The target is a bacterial biotin attachment protein, possibly a single domain of it.

Target sequence: MAVIEVRLPQLGMGMVDGQVTQWLKSPGESVAAGEPLVAVDNGKATVEVESPATGRLRRIVVPTGATAPVGDVLAEIESA

Starting nanobody, numbered sequentially rather than by an antibody scheme: QVQLQESGGGLVQAGDSLRLSCAASGRTSSLNNMGWFRQAPGKEREFVAGISLRGGYAHYADFVKGRFTISRDNVKNTVYLQMNSLKPEDTAVYYCAATTLPVRYLGEEGWDYWGQGTQVTVSS

In silico complex, binder last:
Amino acid sequence: MAVIEVRLPQLGMGMVDGQVTQWLKSPGESVAAGEPLVAVDNGKATVEVESPATGRLRRIVVPTGATAPVGDVLAEIESA
Amino acid sequence: QVQLQESGGGLVQAGDSLRLSCAASGRTSSLNNMGWFRQAPGKEREFVAGISLRGGYAHYADFVKGRFTISRDNVKNTVYLQMNSLKPEDTAVYYCAATTLPVRYLGEEGWDYWGQGTQVTVSS
């Protein structure tokens, strides 16, 4: 069992942070690698960040409405 | 460093089907998503469909309404757009696009690579 961090990727040139607009999964739900996990507004558009791993959404670190810097942990996935 | 080549366009009648192909070559291992856009004369380029190369999850513009299906063949580094029940308003140049970002985009922002386009013409 491993904890995999979901980090905010660089979504556009000049982006330094992004605002989480909606979590598409709740803690405890199963997620698959490549499945849309969270919507983020990067100042130009809302984009959906995909889960990096198959597992369960263990913990949301950056809640809906909050802003995180590029590279920061948004959530944790517990893989089997 | 990544090149995209579309094929499969042509002239068809309303109600017909077409299958578009997009072959990726070059440094394709870094790609996370591929998709299709289209541009009708005098209009802005618009998103049609996209697919995650890791998980195979597809997403579609609302106007598709189940008529189009995007699929992938990771062995061939190729994505396909199956277009059924074509209408004259589907007439456009269709562009393949790809990105290295692990995200779903519904607009042009964030797509790193683009093909030259293939014409689809649907006559009534």
């Amino acid at each position: 069992m491993a904890v995999i961090e979901v980090r905010l990727p660089q979504l556009g040139m000049g982006m330094v942070d992004g605002q989480v607009t909606q979590w598409l999964k709740s803690p405890g739900e199963s997620v698959a690698a490549g499945e849309p996990l969270v919507a983020v507004d990067n100042g130009k558009a809302t984009v959906e960040v995909e889960s990096p791993a198959t597992g369960r959404l263990r913990r949301i670190v950056v809640p809906t409405g909050a802003t995180a810097p590029v590279g920061d942990v948004l959530a944790e996935i517990e893989s089997a | 460093q990544v090149q995209l080549q579309e094929s499969g366009g042509g002239l068809v009648q309303a109600g017909d089907s077409l299958r578009l192909s997009c072959a990726a070559s070059g440094r394709t291992s870094s790609l996370n998503n591929m998709g299709w856009f289209r541009q009708a004369p005098g209009k802005e380029r618009e998103f049609v469909a996209g697919i995650s190369l890791r998980g195979g999850y597809a997403h579609y513009a609302d106007f598709v309404k189940g008529r189009f299906t995007i699929s992938r063949d990771n062995v061939k580094n190729t994505v396909y757009l199956q277009m059924n029940s074509l209408k004259p308003e589907d007439t456009a140049v269709y562009y393949c696009a790809a990105t290295t970002l692990p995200v779903r985009y519904l607009g042009e922002e964030g797509w790193d690579y683009w093909g030259q386009g293939t014409q689809v013409t649907v006559s009534s």

All structures and effects on binding described here are computed estimates, and none has been tested by experiment.

Step 1 makes the swap Gly55Lys in the nanobody's CDR2, and predicted affinity is lower than for the starting design, our initial reference. The glycine only grazes the target's Ala33 and Gly34, and with lysine the complex cannot be modelled reliably. A long, charged side chain may fit poorly beside this target loop. The swap is dropped.

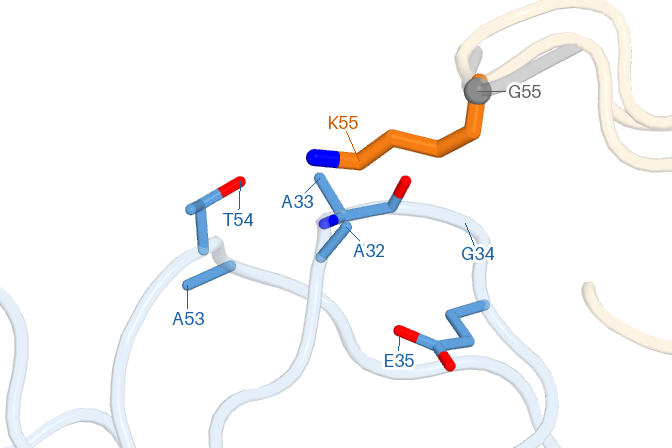
Gly55Lys laid onto the reference pose near target Ala33 and Gly34, with the old side chain in gray, the new one in orange and target residues in blue. Dashes in these pictures mark polar contacts in a single prediction; the text goes by what most predictions agree on, which may be fewer bonds.

Step 2 combines Gly55Asn with Tyr57Ile, and the modelled interaction gets weaker. In the reference, the ring of Tyr57 rests against the target's Ala32, Gly34 and Glu35. The variant has no dependable pose. Losing either the flat ring or glycine's backbone freedom could be responsible, and neither swap is kept.

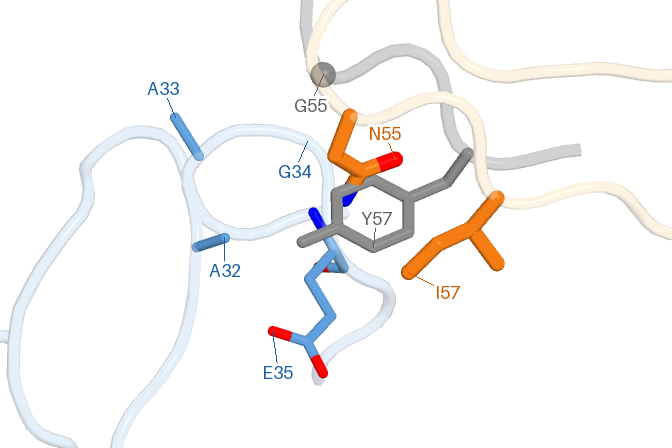
Gly55Asn and Tyr57Ile beside the target's Ala32 to Glu35.

In step 3, Ser52Met with Arg54Tyr is predicted to diminish binding. Ser52 hydrogen-bonds to the target's Glu50, while Arg54 brushes its Ser51 and Pro52. Methionine has no hydroxyl to continue that bond, a possible cost, though the variant's placement is too uncertain to tell. The reference stands.

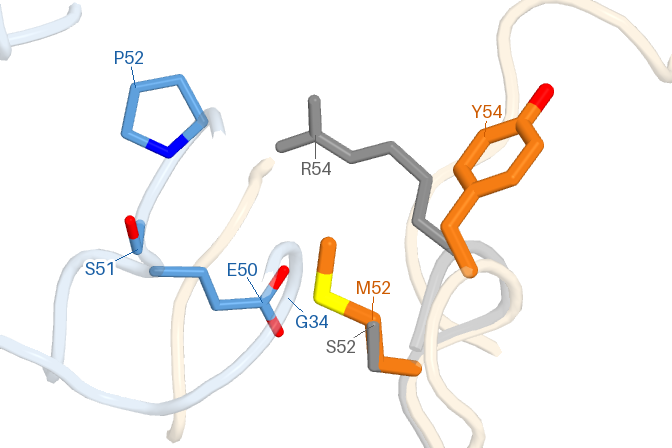
Ser52Met and Arg54Tyr laid onto the reference pose near target Glu50, Ser51 and Pro52.

Step 4 tries Tyr105Phe in CDR3, and predicted affinity is much higher. The tyrosine hydrogen-bonds to the backbone of target Leu11 and lies against Val47. Phenylalanine, lacking the hydroxyl, lies against the target's Glu48 instead, and the binder's Arg54 gains contact with target Ala33. The hydrogen bond appears dispensable, though these shifts do not readily explain so large a gain. This design becomes the reference.

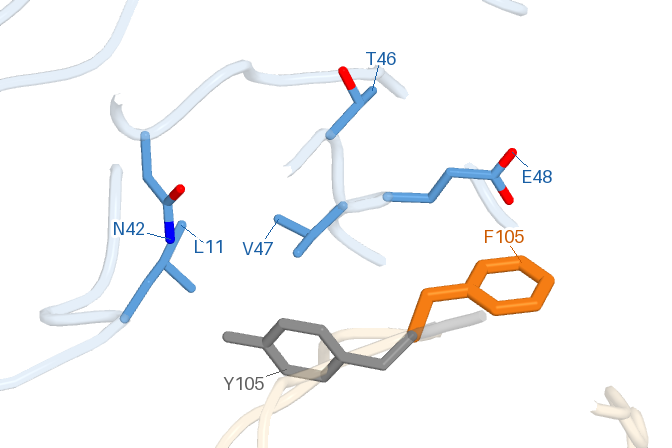
Tyr105Phe among target Leu11, Val47 and Glu48.

Step 5 pairs Arg104Met with Glu109Thr, which is predicted to be very harmful. The binder's Arg104 lies against target Pro36, Glu48 and Glu50, and holds Glu48 through both a backbone hydrogen bond and a salt bridge. Its Glu109 forms a salt bridge with target Lys44. Neutral replacements cannot make these charge pairs, and no reliable pose emerges. Both are discarded.

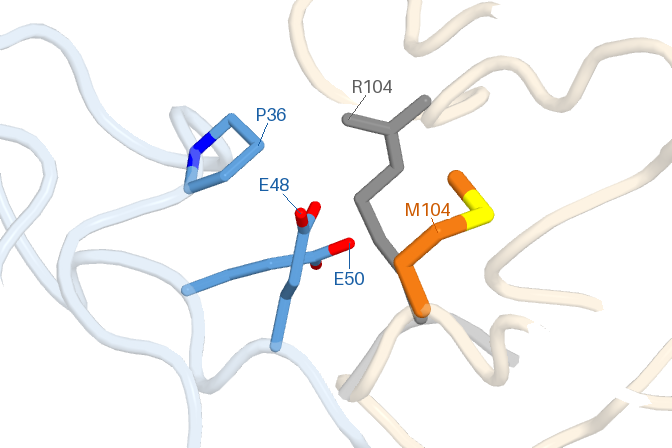
Arg104Met near target Pro36, Glu48 and Glu50.

With Arg104Phe alone, in step 6, the modelled interaction gets far weaker. The binder again has no well-defined placement, and here a single swap accounts for it. A rigid, uncharged ring seems a poor substitute for a flexible, positive side chain beside the target's Glu48 and Glu50. Arginine stays.

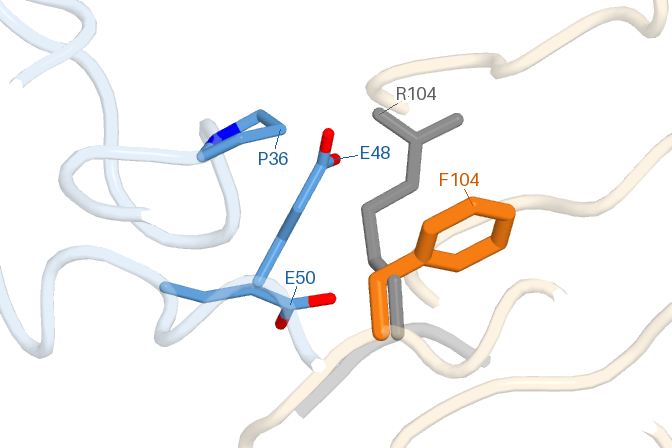
Arg104Phe against the target's Pro36, Glu48 and Glu50.

Step 7 joins Thr99Asn to Arg104Met, and predicted affinity is much lower. The model cannot place this variant with confidence. The binder's Thr99 has no consistent contact with the target, so suspicion falls on the lost arginine, although an effect of Asn99 on the shape of CDR3 remains possible. The reference is unchanged.

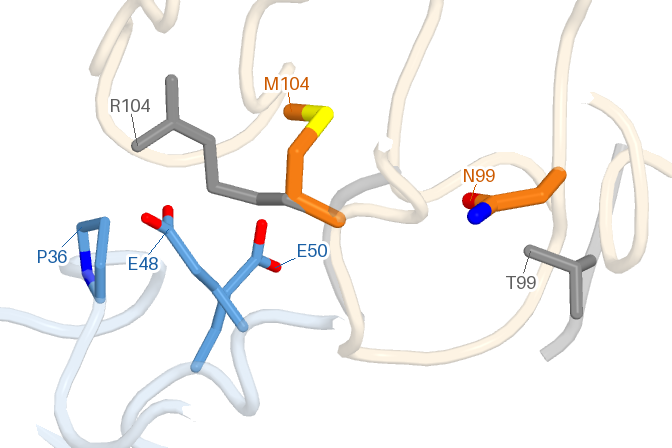
Thr99Asn and Arg104Met, with target Pro36, Glu48 and Glu50.

The swaps in step 8, Tyr57Arg and Gly110Gln, are predicted to diminish binding sharply. In the reference, Tyr57 covers target Gly34 and Glu35, and Gly110 just reaches target Leu11. Arginine might seem a natural partner for Glu35, but no trustworthy pose supports that pairing. Losing the ring or adding bulk at 110 could each matter, and both swaps are left behind.

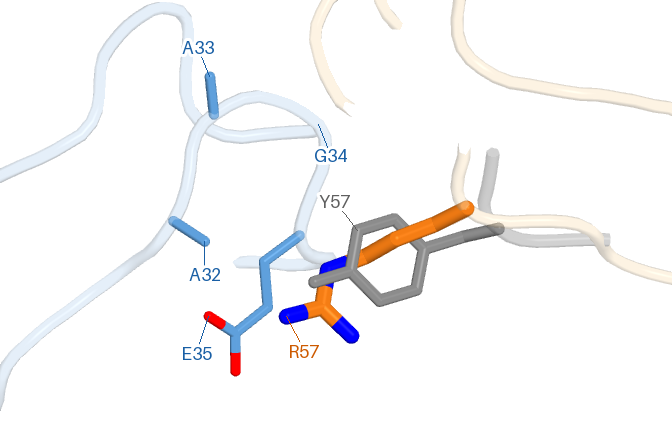
Tyr57Arg beside the target loop from Ala32 to Glu35.

Step 9 brings in Ser52Phe and Gly110Lys, and the modelled interaction gets much weaker. Both put large side chains where small residues approach the target, and the first removes the hydroxyl that bonds to target Glu50. Crowding is plausible, but the pose is too uncertain to show it. Neither is retained.

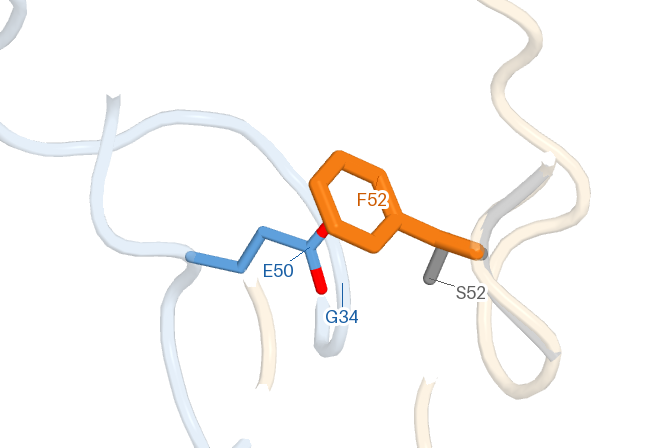
Ser52Phe laid onto the reference pose near target Gly34 and Glu50.

In step 10, Pro102Ala with Leu106Asp is predicted to boost binding. Alanine preserves proline's backbone hydrogen bond to target Glu50, while Asp106 gives up leucine's contact with target Leu11. The binder's Phe105 moves from Glu48 onto the target's Leu11 and Val47, its Val103 gains target Pro9, and its Arg104 stops leaning on Glu50. CDR3 may settle better onto this hydrophobic patch, though neither swap can be credited alone. Both enter the new reference.

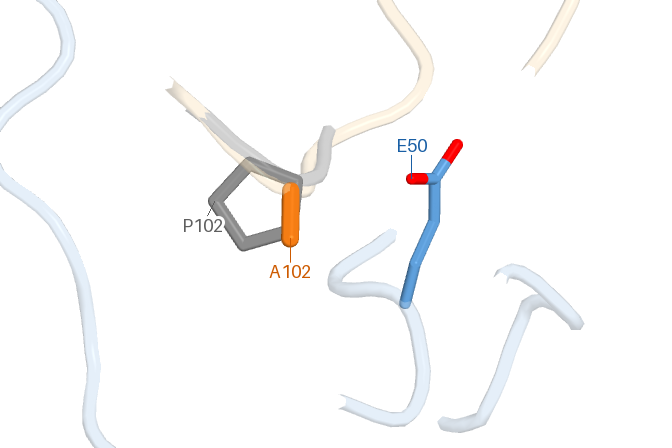
Pro102Ala next to the target's Glu50.

Step 11 tests Phe105Val, and predicted affinity is lower. Where the ring lies against target Leu11 and Val47, valine only skims Leu11. The binder's Glu109 also loses a hydrogen bond to the backbone of target Met13. Valine is hydrophobic but probably too short to span the patch, so Phe105 remains.

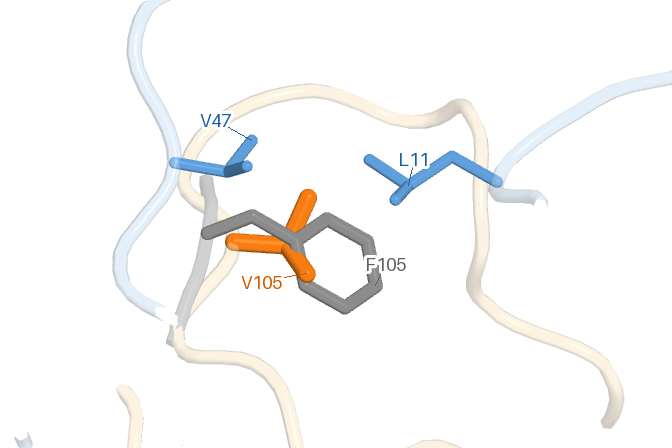
Phe105Val with target Leu11 and Val47.

Step 12 applies Arg104Phe to the current reference, and it is predicted to be very harmful. Arginine's contacts with target Pro36 and Glu48, including the salt bridge, disappear. The binder adopts a different pose, with Phe104 lying against target Thr46 and bonding to its backbone. This suggests that arginine helps set where CDR3 sits along the target strand. The swap is rejected.

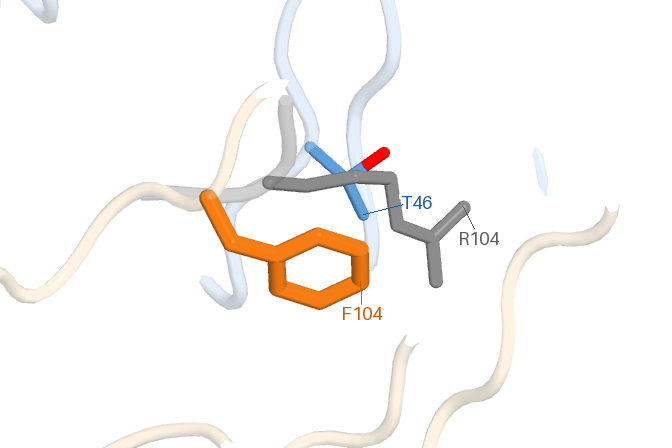
Arg104Phe near target Thr46, with the previous binder laid onto the new pose.

Step 13 makes Tyr57Phe and Phe105Tyr, and the modelled interaction gets stronger. Phe57 adds target Ala32 to the contacts with Gly34 and Glu35, and the binder's Gly55 gains a backbone hydrogen bond to target Ala33. Tyr105 adds target Ala45 to Leu11 and Val47. In exchange, the binder's Val103 leaves target Val47, and its Glu109 loses target Gly12 and Met13.

This pair goes forward as the reference, even though it undoes step 4. Tyrosine may suit position 105 better in the altered CDR3, or Phe57 may outweigh its cost; the paired swaps leave the question open.

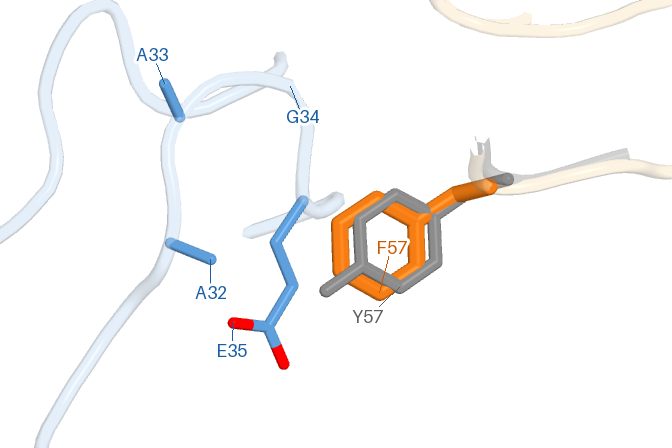
Tyr57Phe against the target's Ala32, Gly34 and Glu35.

For Ser52Phe with Arg54His, in step 14, predicted affinity is far lower. Ser52 now sits against target Gly34, and Arg54 contacts target Ala33 while hydrogen-bonding to the backbone of Pro52. Phenylalanine may be too bulky and histidine too short to do the same, but the model offers no firm pose to check. The reference holds.

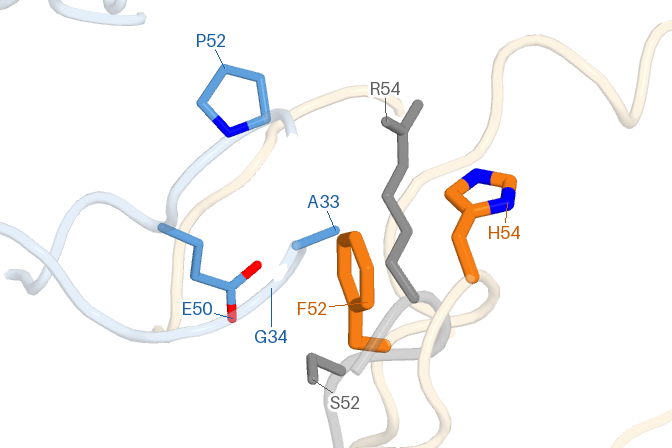
Ser52Phe and Arg54His among target Ala33, Gly34, Glu50 and Pro52.

Step 15 combines Ser52Thr and Gly110Asp, which is predicted to diminish binding greatly. The variant's position on the target is unresolved. Threonine keeps a hydroxyl but adds a methyl group near target Gly34, while aspartate brings charge near the hydrophobic target Leu11. Either could be at fault, and neither is adopted.

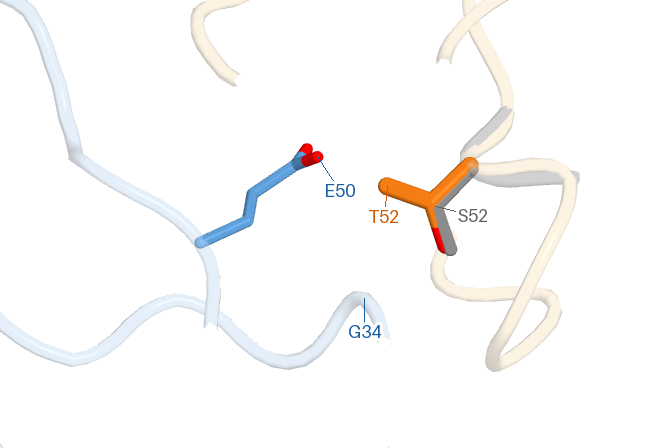
Ser52Thr laid onto the reference pose beside target Gly34 and Glu50.

In step 16, Ala102Gly accompanies Arg104Phe, and the modelled interaction gets much weaker. In the reference, these positions bond to the backbones of target Glu50 and Glu48, respectively, although Arg104 no longer shows its salt bridge. The variant finds no convincing pose. Glycine may loosen the loop, but the earlier results for Phe104 could explain the loss without it. Both are dropped.

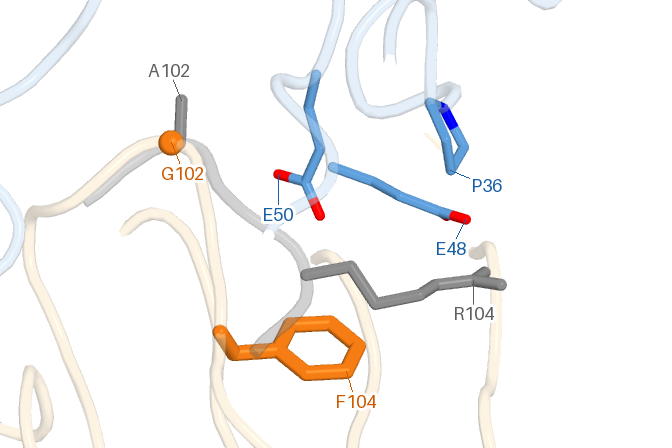
Ala102Gly and Arg104Phe laid onto the reference pose near target Pro36, Glu48 and Glu50.

Step 17, Phe57Leu with Arg104Val, is predicted to be strongly harmful. Leucine lacks the flat face that covers target Ala32, Gly34 and Glu35, and valine lacks the reach of the arginine that lies across target Pro36 and Glu48. These are likely costs, though no credible pose confirms them. We keep the reference.

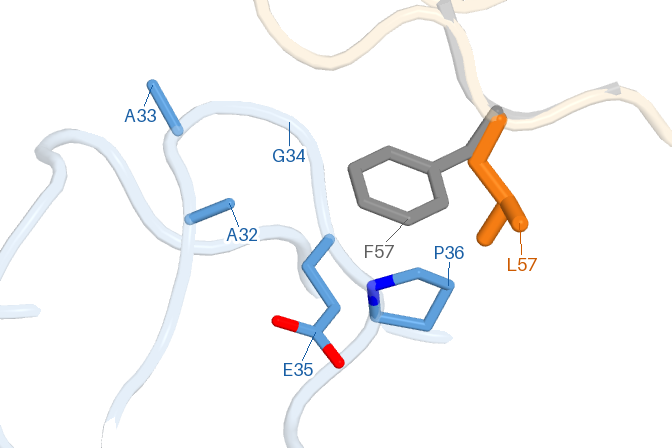
Phe57Leu laid onto the reference pose by target Ala32, Gly34 and Glu35.

Step 18 introduces Arg54Ala and Phe57Trp, and predicted affinity is much lower. Ala54 still touches target Ala33 but cannot bond to Pro52 as arginine does. Trp57 shifts onto target Pro36 and Glu50, hydrogen-bonding to Glu50 and the backbone of Gly34. The binder's Asn32 and the backbone of its Arg104 also gain bonds to Glu50.

However, the binder's Ser52 loses target Gly34, and its Gly55 loses the bond to Ala33. The new hydrogen bonds apparently do not make up for a disturbed CDR2 fit, and the pair is set aside.

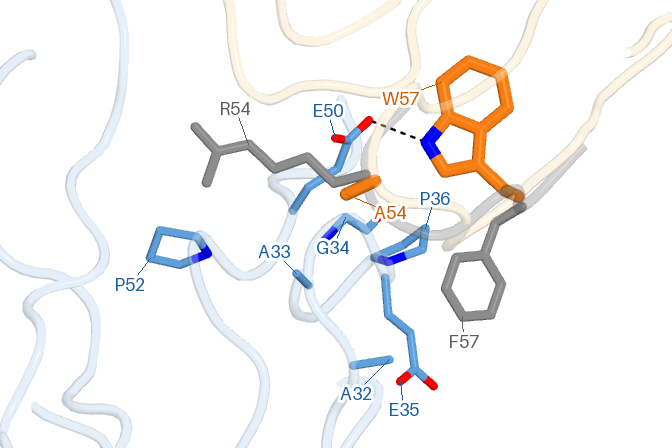
Arg54Ala and Phe57Trp with target Ala33, Gly34, Pro36, Glu50 and Pro52.

With Phe57Asp and Arg104Lys, in step 19, the modelled interaction gets far weaker. Asp57 makes only glancing contact with target Gly34, Glu35 and Pro36, and the binder's Ser52 loses Gly34. Lys104 keeps the backbone bond to target Glu48, forms a salt bridge with it and bonds to Glu50 through its own backbone, but loses Pro36. Replacing a ring with a negative charge near Glu35 seems the likelier cost, though lysine is not tested alone. Neither swap is kept.

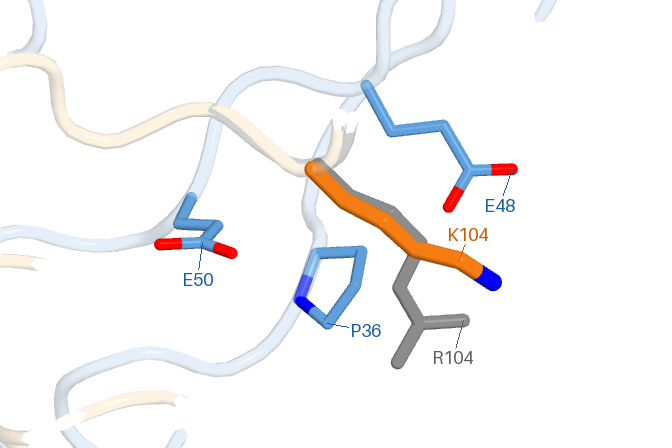
Arg104Lys beside target Pro36, Glu48 and Glu50.

The best design is therefore the reference from step 13. It differs from the start by Tyr57Phe, Pro102Ala and Leu106Asp, its interface is modelled with confidence, and its predicted affinity is much higher.

Final sequence: QVQLQESGGGLVQAGDSLRLSCAASGRTSSLNNMGWFRQAPGKEREFVAGISLRGGFAHYADFVKGRFTISRDNVKNTVYLQMNSLKPEDTAVYYCAATTLAVRYDGEEGWDYWGQGTQVTVSS

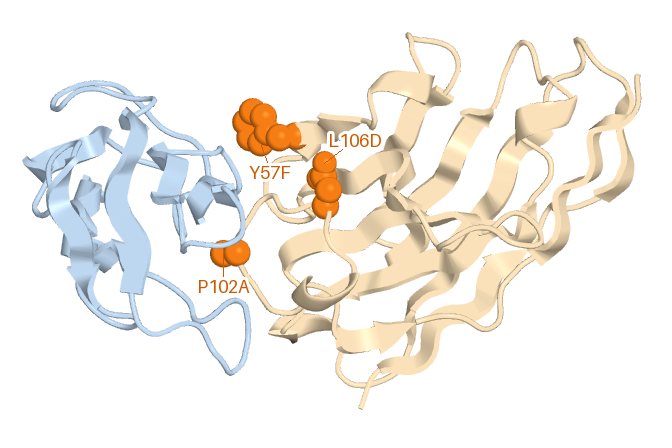
The whole final complex, with the target in pale blue, the binder in pale orange and side chains that differ from the start as orange spheres.

Against this target, the predictions favor a CDR3 that pairs with the strand carrying Glu48 and Glu50, through the backbones of binder positions 102 and 104. Position 104 does best as arginine, long enough to lie across target Pro36 and Glu48 and opposite in charge to this acidic surface. Around it, the binder's Leu101, Val103 and a phenylalanine or tyrosine at 105 cover the target's hydrophobic Pro9, Leu11, Val47 and Val49. Ala102 and Asp106 are favored as a pair. From CDR1, Asn33 hydrogen-bonds to target Glu50.

In CDR2, the predictions favor a close fit to the target loop from Ala32 to Glu35, with a small Ser52, Gly55 free of any side chain, Arg54 reaching the backbone of target Pro52, and a single aromatic ring at 57.

The clearest things to avoid, judging from single swaps, are lysine at 55, phenylalanine at 104 and valine at 105. Paired swaps also caution against enlarging 52 or 110, other replacements of Arg104, and aliphatic, charged or oversized residues at 57. Extra hydrogen bonds or salt bridges bring no assured gain in predicted binding when the surrounding fit is lost.